Binding a Bacteroidota acetyltransferase with a minibinder

A phenylalanine on one strand of this Bacteroidota acetyltransferase meets two leucines of a 73-residue minibinder. The structures and outcomes that follow are all computed predictions, untested by experiment.

Target: MADKSAISSYCQVFPREPGFDGKFIMGGGSNIGDFTTIDTSDDVIIGNQVALGPYDIVYTHDHDYRADSFAAWKGGVVTGKVIIEDGAWVGARVTLLPGVTIGKRAIVAAGSVVTKSVAAGDIVGGIPAKSLIKKKS

Starting binder: SELILYVGGDSASVELNGVREALPRSPQGVIFKRKVDMSELQEIAKGLRSPDEEARKKAKKSLKEFKKKHLLQ

Structure prediction before any mutation:
């Protein structure tokens, strides 16, 4: 089956930090919603059959806020690739922070800020995103 | 097959089936002004690798029209 992948209107792909040049890689059957920005300061790797909603932000860089710089945002640059594995569904207006992996078939609720990797099959939401599957076996 | 985008400080390119082609790059990177279905790019990439010269020429023209239609300059 030829998989239909698409990148929608007014998506941006670029390394937000000068001097960094990660790749954007997207597998088959995957869709990126309108107005989603992708920071390729490190690699962004999107698998097969993935959906990102509109107005998402994928970050792959940060600044070391614990440095002794005068301004909190002027610490040295750190990078972390973002991986979104096969079948994952990232809702609208989600922010992914550097270095996270969104596991296979995981779901990220709209409006979330994902600060830590999401296990395969999990459903997370909120700021910061936490598992919405609260009952343990 | 997968799509690979390279966006550097001054330039951008796409890799399709082992063939790398330059893309327009605005100061804010590669910006898609219209939705892009990858099947169109995949067909262009096939033509770019064709052993037939006329097919290659047609594919190059299709790529130029694709860039104009879908990417901010």
């Amino acid at each position: 089956m030829a998989d239909k992948s698409a990148i929608s209107s007014y998506c941006q792909v670029f390394p937000r930090e000068p001097g960094f040049d990660g790749k954007f890689i997207m597998g088959g059957g995957s869709n990126i919603g309108d107005f989603t920005t992708i920071d390729t300061s490190d690699d962004v790797i999107i698998g097969n059959q993935v959906a990102l909603g509109p107005y998402d932000i994928v970050y792959t860089h940060d600044h070391d806020y614990r440095a002794d710089s005068f301004a909190a945002w002027k610490g040295g640059v750190v990078t972390g690739k973002v991986i979104i594995e096969d079948g994952a569904w990232v809702g609208a207006r989600v922010t992914l922070l550097p270095g996270v992996t969104i596991g296979k078939r995981a779901i990220v609720a709209a409006g979330s800020v994902v600060t830590k990797s999401v296990a395969a099959g999990d459903i997370v939401g909120g700021i910061p995103a936490k598992s919405l599957i609260k009952k343990k076996s | 097959s997968e799509l690979i985008l390279y966006v550097g400080g001054d330039s951008a390119s796409v890799e399709l089936n082992g063939v790398r082609e330059a893309l327009p790059r605005s100061p804010q990177g590669v910006i898609f002004k219209r939705k892009v279905d990858m099947s169109e790019l995949q067909e262009i990439a096939k033509g770019l690798r064709s052993p037939d010269e006329e097919a290659r020429k047609k594919a190059k023209k299709s790529l130029k029209e694709f860039k104009k239609k879908h990417l901010l300059q």

That phenylalanine is the target's Phe24. The binder's first strand, including Leu3 and Leu5, forms backbone hydrogen bonds with target Phe24 and Met26. Its fourth strand, including Val30 and Phe32, pairs with target Tyr10, Cys11 and Val13. The following loop and the start of its first helix run along target residues 5 to 8.

Each mutant is compared with the parent, the best design so far. Changes always refer to binder residues, and they are carried forward only when a mutant becomes the parent.

1. Is it correct to say that Val7→Arg/Gly29→Val/Phe32→Ile/Lys35→His outperforms the parent in predicted binding? Result: No, it falls far short, and no reliable complex emerges. In the parent, Val7 touches target Val13, Phe14 and Pro15, while Phe32 lies against target Ile7 and Cys11. Adding charge to the first nonpolar patch or removing the ring from the second could be costly, but the four changes cannot be separated.

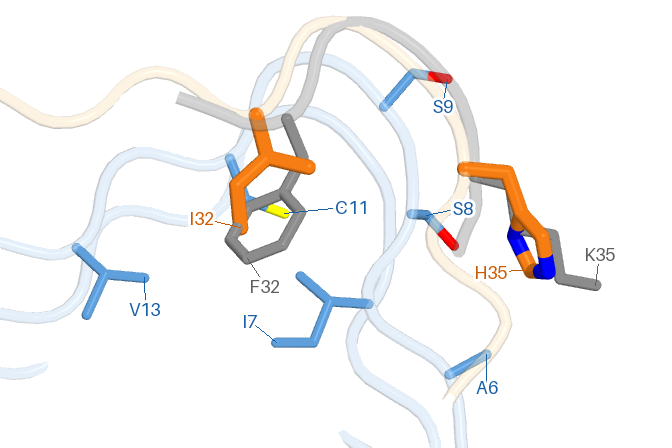
Phe32→Ile and Lys35→His near target Ala6, Ile7, Ser8 and Cys11, with old side chains in gray, new ones in orange and target residues in blue. Throughout, dashed lines are the polar contacts of just the one model drawn; the text counts only contacts that most of the models share.

2. Is Leu3→Glu predicted to strengthen or weaken binding? Result: It is predicted to weaken it. This first-strand position keeps its backbone hydrogen bond with target Met26 but loses its contact with target Phe24. A carboxylate is probably a poor replacement for leucine's hydrocarbon surface beside an aromatic ring.

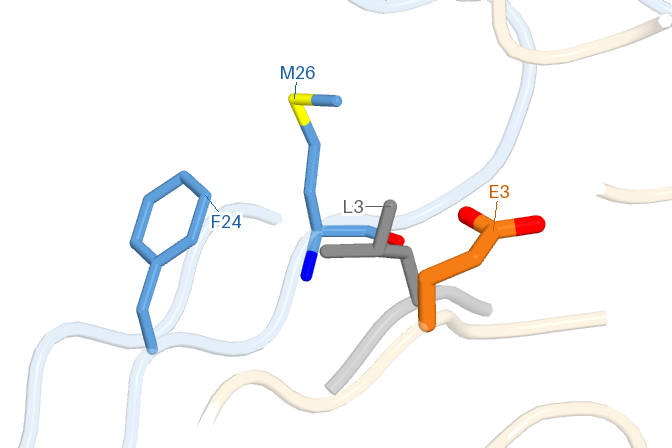
Leu3→Glu with target Phe24 and Met26.

3. How is predicted binding affected by Ile4→Leu/Lys33→Leu? Result: Very negatively, with the binder's placement left uncertain. In the parent, Ile4 rests against target Lys23 and Ile25, and the loop residue Lys33 against target Tyr10. Isoleucine branches next to the backbone and suits strands better than leucine does, which may matter, although the Lys33 change could also be responsible.

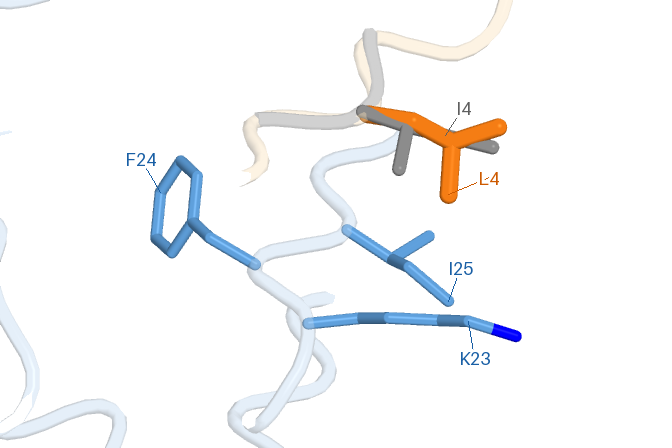
Ile4→Leu with target Lys23, Phe24 and Ile25.

4. Is Lys33→Trp expected to outperform the parent? Result: No, it underperforms. Tryptophan touches target Tyr10, as lysine does. Elsewhere, binder Ser1 gains a hydrogen bond to target Asp3, while binder Ile31 loses contact with target Gln12. The bulky ring may disturb the adjoining strand, and placing it beside another aromatic residue brings no net benefit.

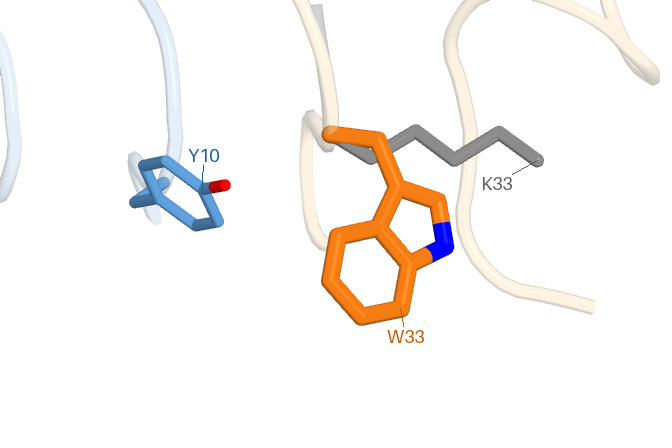
Lys33→Trp with target Tyr10.

5. Should Leu5→Ile/Phe32→Trp/Lys33→Leu/Arg34→Lys strengthen or weaken predicted binding? Result: It weakens it greatly, and the complex cannot be modelled with confidence. Both pairing strands are altered: Leu5 normally meets target Val13 and Phe24, and Phe32 meets target Ile7 and Cys11. The replacements remain hydrophobic, so shape may be the problem, but the two loop changes prevent a firm assignment.

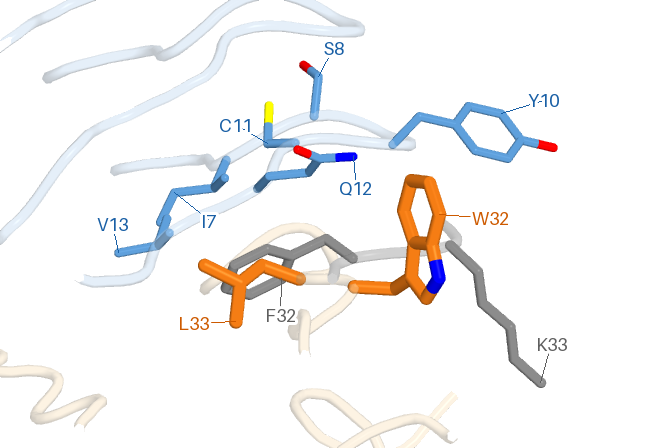
Phe32→Trp and Lys33→Leu with target Ile7, Tyr10, Cys11 and Gln12.

6. How does Leu5→Met affect predicted binding? Result: It hardly does, and the parent stays. Methionine keeps the contacts with target Val13 and Phe24 and the backbone hydrogen bond to the latter. A flexible, nonpolar side chain of similar size appears able to fill the same space.

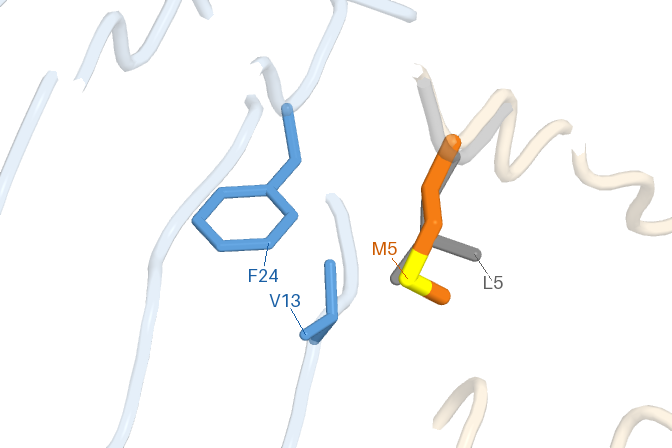
Leu5→Met with target Val13 and Phe24.

7. Is it correct to say that Ile4→Trp/Gln28→Tyr/Phe32→Gln/Val36→Phe binds better in the prediction? Result: No, it does far worse and has no dependable binding position. Glutamine puts a polar amide where Phe32 covers target Ile7 and Cys11. Large rings also replace Ile4, Gln28 and Val36, the last of which normally makes a backbone hydrogen bond with target Ile7. Lost hydrophobic contact and crowding are both plausible causes.

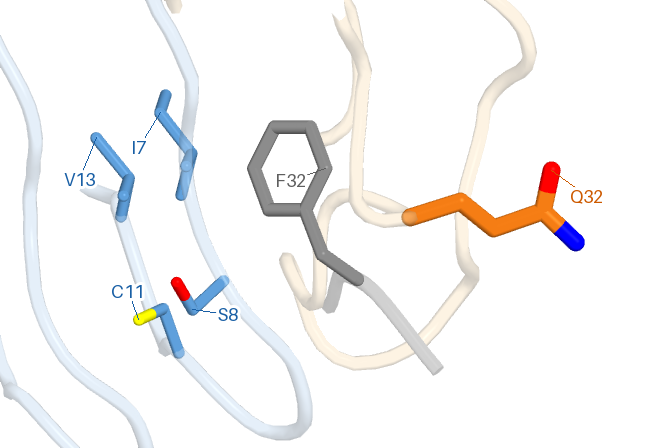
Phe32→Gln with target Ile7, Ser8, Cys11 and Val13.

8. Is Leu5→Lys/Lys35→Leu predicted to strengthen or weaken binding? Result: It is predicted to weaken it sharply, leaving the binder without a clear position. Lysine introduces charge where Leu5 lies between target Val13 and Phe24, and burying a charge is generally expensive. That is a likely explanation, though replacing Lys35, beside target Ala6 and Ser8, may contribute.

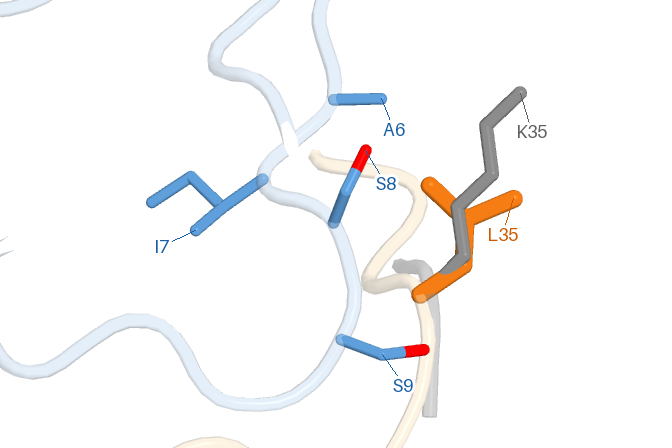
Lys35→Leu with target Ala6, Ile7, Ser8 and Ser9.

9. How is predicted binding affected by Glu2→Arg? Result: Positively, and this mutant becomes the parent. The residue sits just before the first strand and touches target Ile25 both before and after the change. Arginine's longer side chain or opposite charge may suit the surroundings, but no new contact explains the gain.

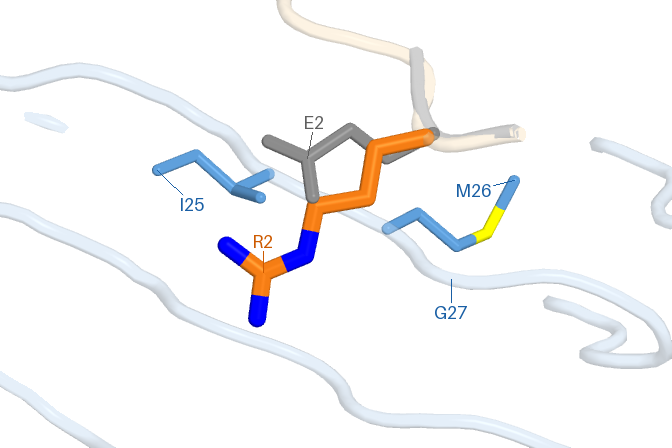
Glu2→Arg with target Ile25, Met26 and Gly27.

10. Is Ser1→Pro/Phe32→Tyr/Arg34→Tyr/Lys35→Tyr expected to outperform the parent, which now carries Arg2? Result: No, it underperforms badly, and the modelled complex is unreliable. Tyrosine adds a hydroxyl to the ring that meets target Ile7 and Cys11. It also replaces Lys35, which in this parent touches target Ala6 and Ser8 and hydrogen-bonds with target Ser9. Ser1 and Arg34 only graze the target, but none of the four changes can be singled out.

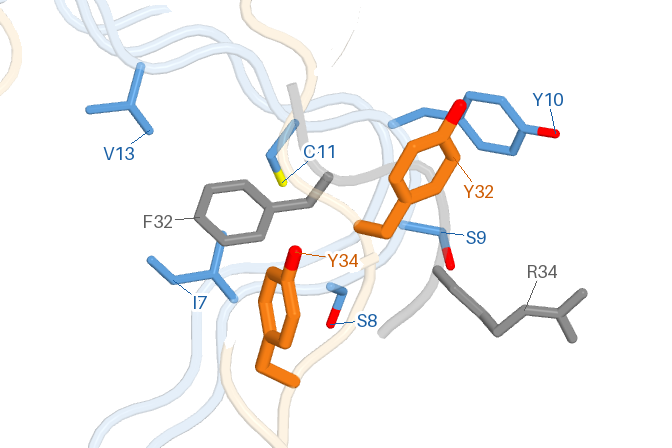
Phe32→Tyr and Arg34→Tyr with target Ile7, Ser9, Tyr10 and Cys11.

11. Should Met38→Val/Lys57→Arg strengthen or weaken predicted binding? Result: It strengthens it greatly, and both changes are carried forward. In the first helix, Val38 keeps methionine's backbone hydrogen bond and contact with target Ser5 but no longer reaches target Ile7. Position 57, in the second helix, has no consistent target contact in either form. A compact valine might settle more easily, or arginine might help the fold, but the contacts do not account for so large a gain.

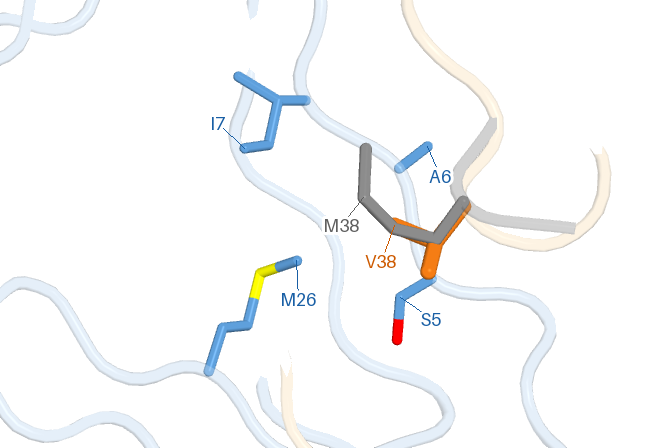
Met38→Val with target Ser5, Ala6, Ile7 and Met26.

12. How does Gly9→Arg affect predicted binding? Result: Not appreciably, so the parent is kept. Glycine in this loop makes no lasting contact, and arginine only brushes target Pro18 and Gly19. Binder Lys33 meanwhile loses contact with target Tyr10. Position 9 seems too peripheral for the added length and charge to matter much.

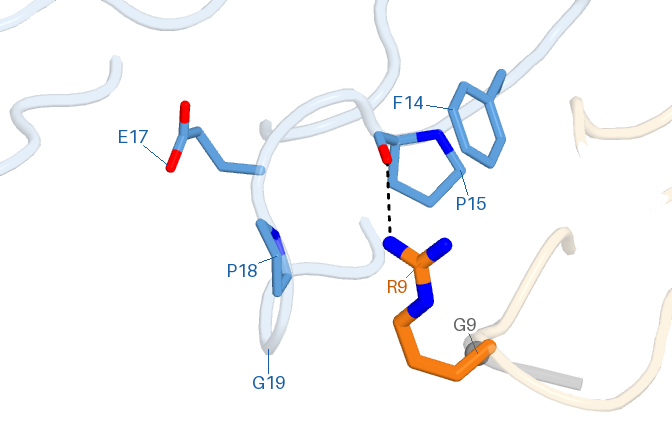
Gly9→Arg with target Pro15, Glu17, Pro18 and Gly19.

13. Is it correct to say that Leu3→Pro improves on the parent's predicted binding? Result: No, it is far worse. Contact with target Phe24 becomes marginal, and the backbone hydrogen bond with target Met26 disappears. Binder Ser1 also loses its backbone bond with target Gly28, although binder Lys35 gains contact with target Ala6. Proline has no backbone NH to donate and fits strands poorly, so it probably loosens this end of the pairing.

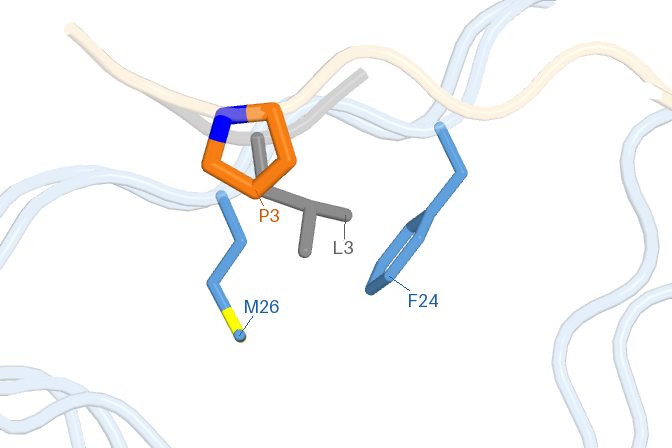
Leu3→Pro with target Phe24 and Met26.

14. Is Tyr6→Trp/Gly29→Trp predicted to strengthen or weaken binding? Result: It is predicted to weaken it severely, with no trustworthy arrangement of the two chains. In the parent, Tyr6 lies against target Lys23, and Gly29 lightly touches target Val13 and Phe14 just before the fourth strand. Tryptophan may not fit where glycine does, or the loop may need glycine's flexibility, but the Tyr6 change is not ruled out.

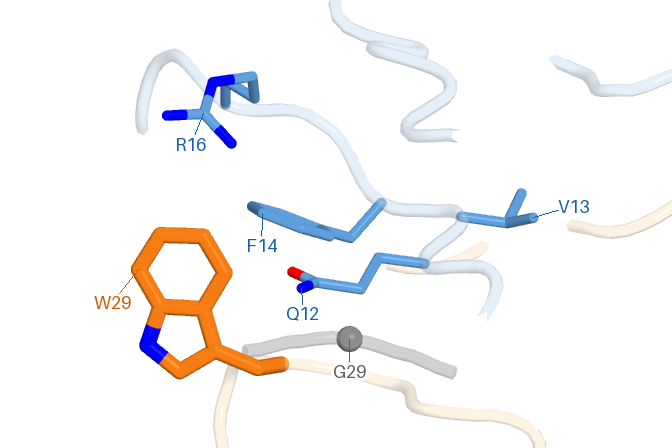
Gly29→Trp with target Gln12, Val13, Phe14 and Arg16.

15. How is predicted binding affected by Leu5→Thr/Tyr6→Leu/Gln28→Arg/Arg34→Leu? Result: Very negatively, and where the binder sits is unclear. Threonine offers less nonpolar surface than Leu5 to target Val13 and Phe24, while leucine removes the ring beside target Lys23. Either could weaken the first strand's hold, though the two loop changes, near target Gln12 and Ser9, may share the blame.

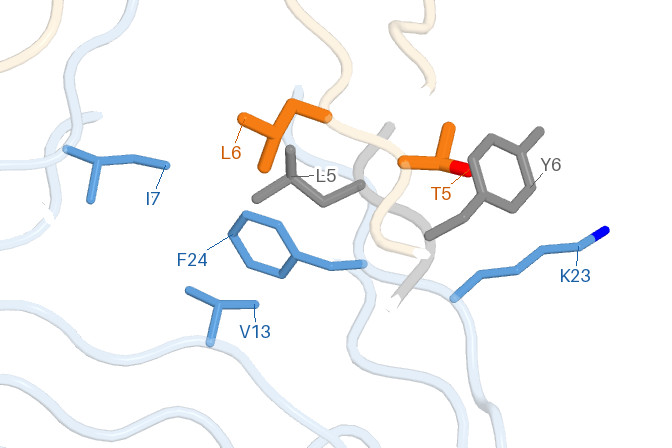
Leu5→Thr and Tyr6→Leu with target Ile7, Val13, Lys23 and Phe24.

16. Is Gln28→His expected to outperform the parent? Result: No, performance is on par, and the change is not kept. Both residues hydrogen-bond with target Gln12 from the loop before the fourth strand. The bond involves backbone atoms, which may be why exchanging these polar side chains matters little.

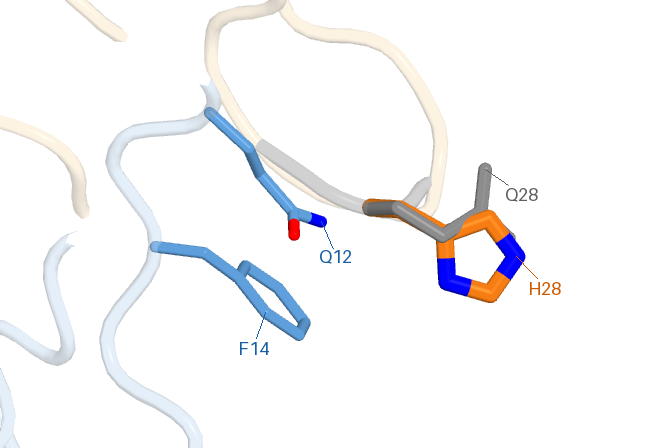
Gln28→His with target Gln12 and Phe14.

17. Should Gly8→Thr/Ser26→Thr/Gln28→His/Phe66→Leu strengthen or weaken predicted binding? Result: It strengthens it, and all four changes enter the parent. Thr8, just past the first strand, reaches target Asp21, a contact glycine lacks. His28 keeps the bond with target Gln12, while positions 26 and 66 still have no regular target contact. Binder Lys35 gains target Ala6, and binder Lys33 loses target Tyr10. Since Gln28→His alone is neutral, the new Thr8 contact is a reasonable candidate, but its effect is not isolated.

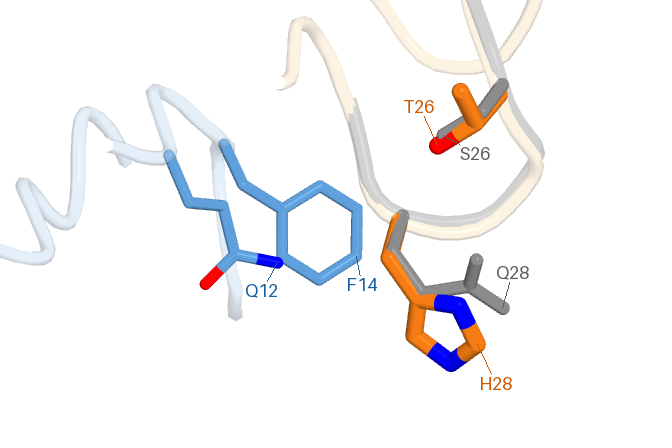
Gln28→His and Ser26→Thr with target Gln12 and Phe14.

18. How does Leu3→Ile/Pro27→Trp affect predicted binding? Result: It suffers greatly. Ile3 keeps the backbone bond with target Met26, but its contact shifts from target Phe24 to Met26. Trp27, like proline, only skims target Phe14, and binder Lys33 regains target Tyr10. Losing the Phe24 contact echoes mutants 2 and 13, although removing proline from the loop could also hurt.

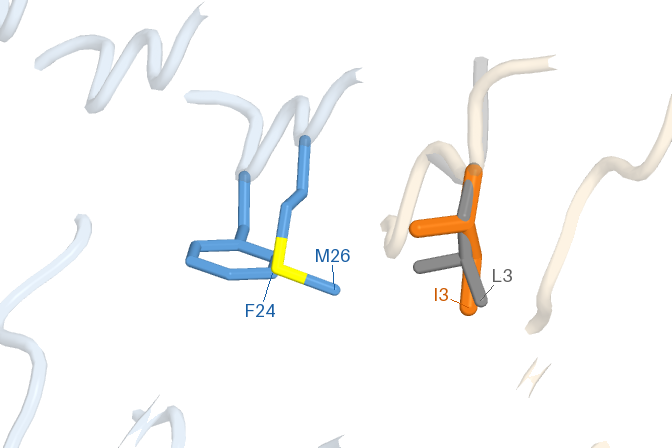
Leu3→Ile with target Phe24 and Met26.

19. Is it correct to say that Leu3→Tyr/Leu5→Met/Arg25→Met/Lys35→Leu outperforms the parent in predicted binding? Result: No, it does far worse, despite added contacts. Tyr3 keeps target Phe24 and adds target Ile7, while binder Met25 and Val7 both gain contact with target Phe14. Met5 retains leucine's contacts and is neutral alone in mutant 6. Leu35 still touches target Ala6 and Ser8 but loses the hydrogen bond with target Ser9. That loss or an oversized ring at position 3 may contribute; evidently, touching target Phe24 is not enough.

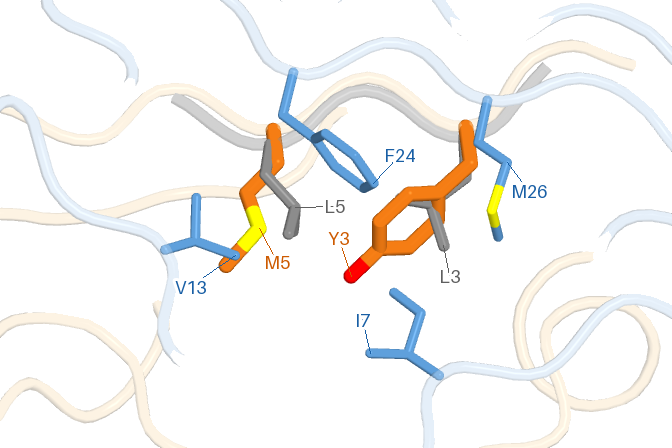
Leu5→Met and Leu3→Tyr with target Ile7, Val13, Phe24 and Met26.

The best design overall is mutant 17, which differs from the start by Glu2→Arg/Gly8→Thr/Ser26→Thr/Gln28→His/Met38→Val/Lys57→Arg/Phe66→Leu. It is predicted to bind far better than the starting design, and its interface is modelled with confidence.

Final binder: SRLILYVTGDSASVELNGVREALPRTPHGVIFKRKVDVSELQEIAKGLRSPDEEARRKAKKSLKELKKKHLLQ

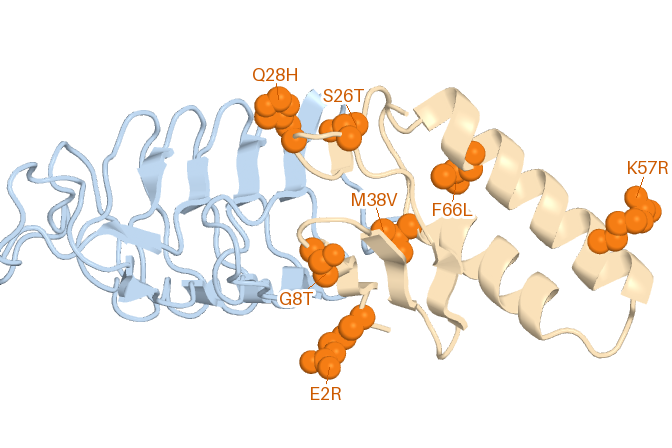
The final complex, with the target in pale blue, the binder in pale orange and the side chains that differ from the start as orange spheres.

The predictions favor a binder that pairs two strands with this target and covers the nonpolar residues alongside them. Binder positions 3 and 5 supply backbone bonds to target Met26 and Phe24, and positions 30 and 32 to target Val13, Cys11 and Tyr10. Position 3 does best with leucine against target Phe24, and position 5 accepts leucine or methionine. The best design also retains Ile4, Tyr6, Val7, Gly29, Phe32 and Lys35. Every mutant altering one of these fares far worse, but always with other changes, so their individual importance is less certain.

The predicted gains come at the edges. Arginine is favored over glutamate at binder position 2, beside target Ile25. Valine at 38, by target Ser5, and threonine at 8, by target Asp21, each belong to an improved combination. Position 28 takes glutamine or histidine, and position 9 tolerates arginine.

The predictions argue against glutamate or proline at binder position 3 and tryptophan at 33, and, less directly, against polar or charged residues at 5 and 32. Above all, they favor preserving the strand pairing and its closely fitted hydrophobic side chains over adding bulk to gain contacts.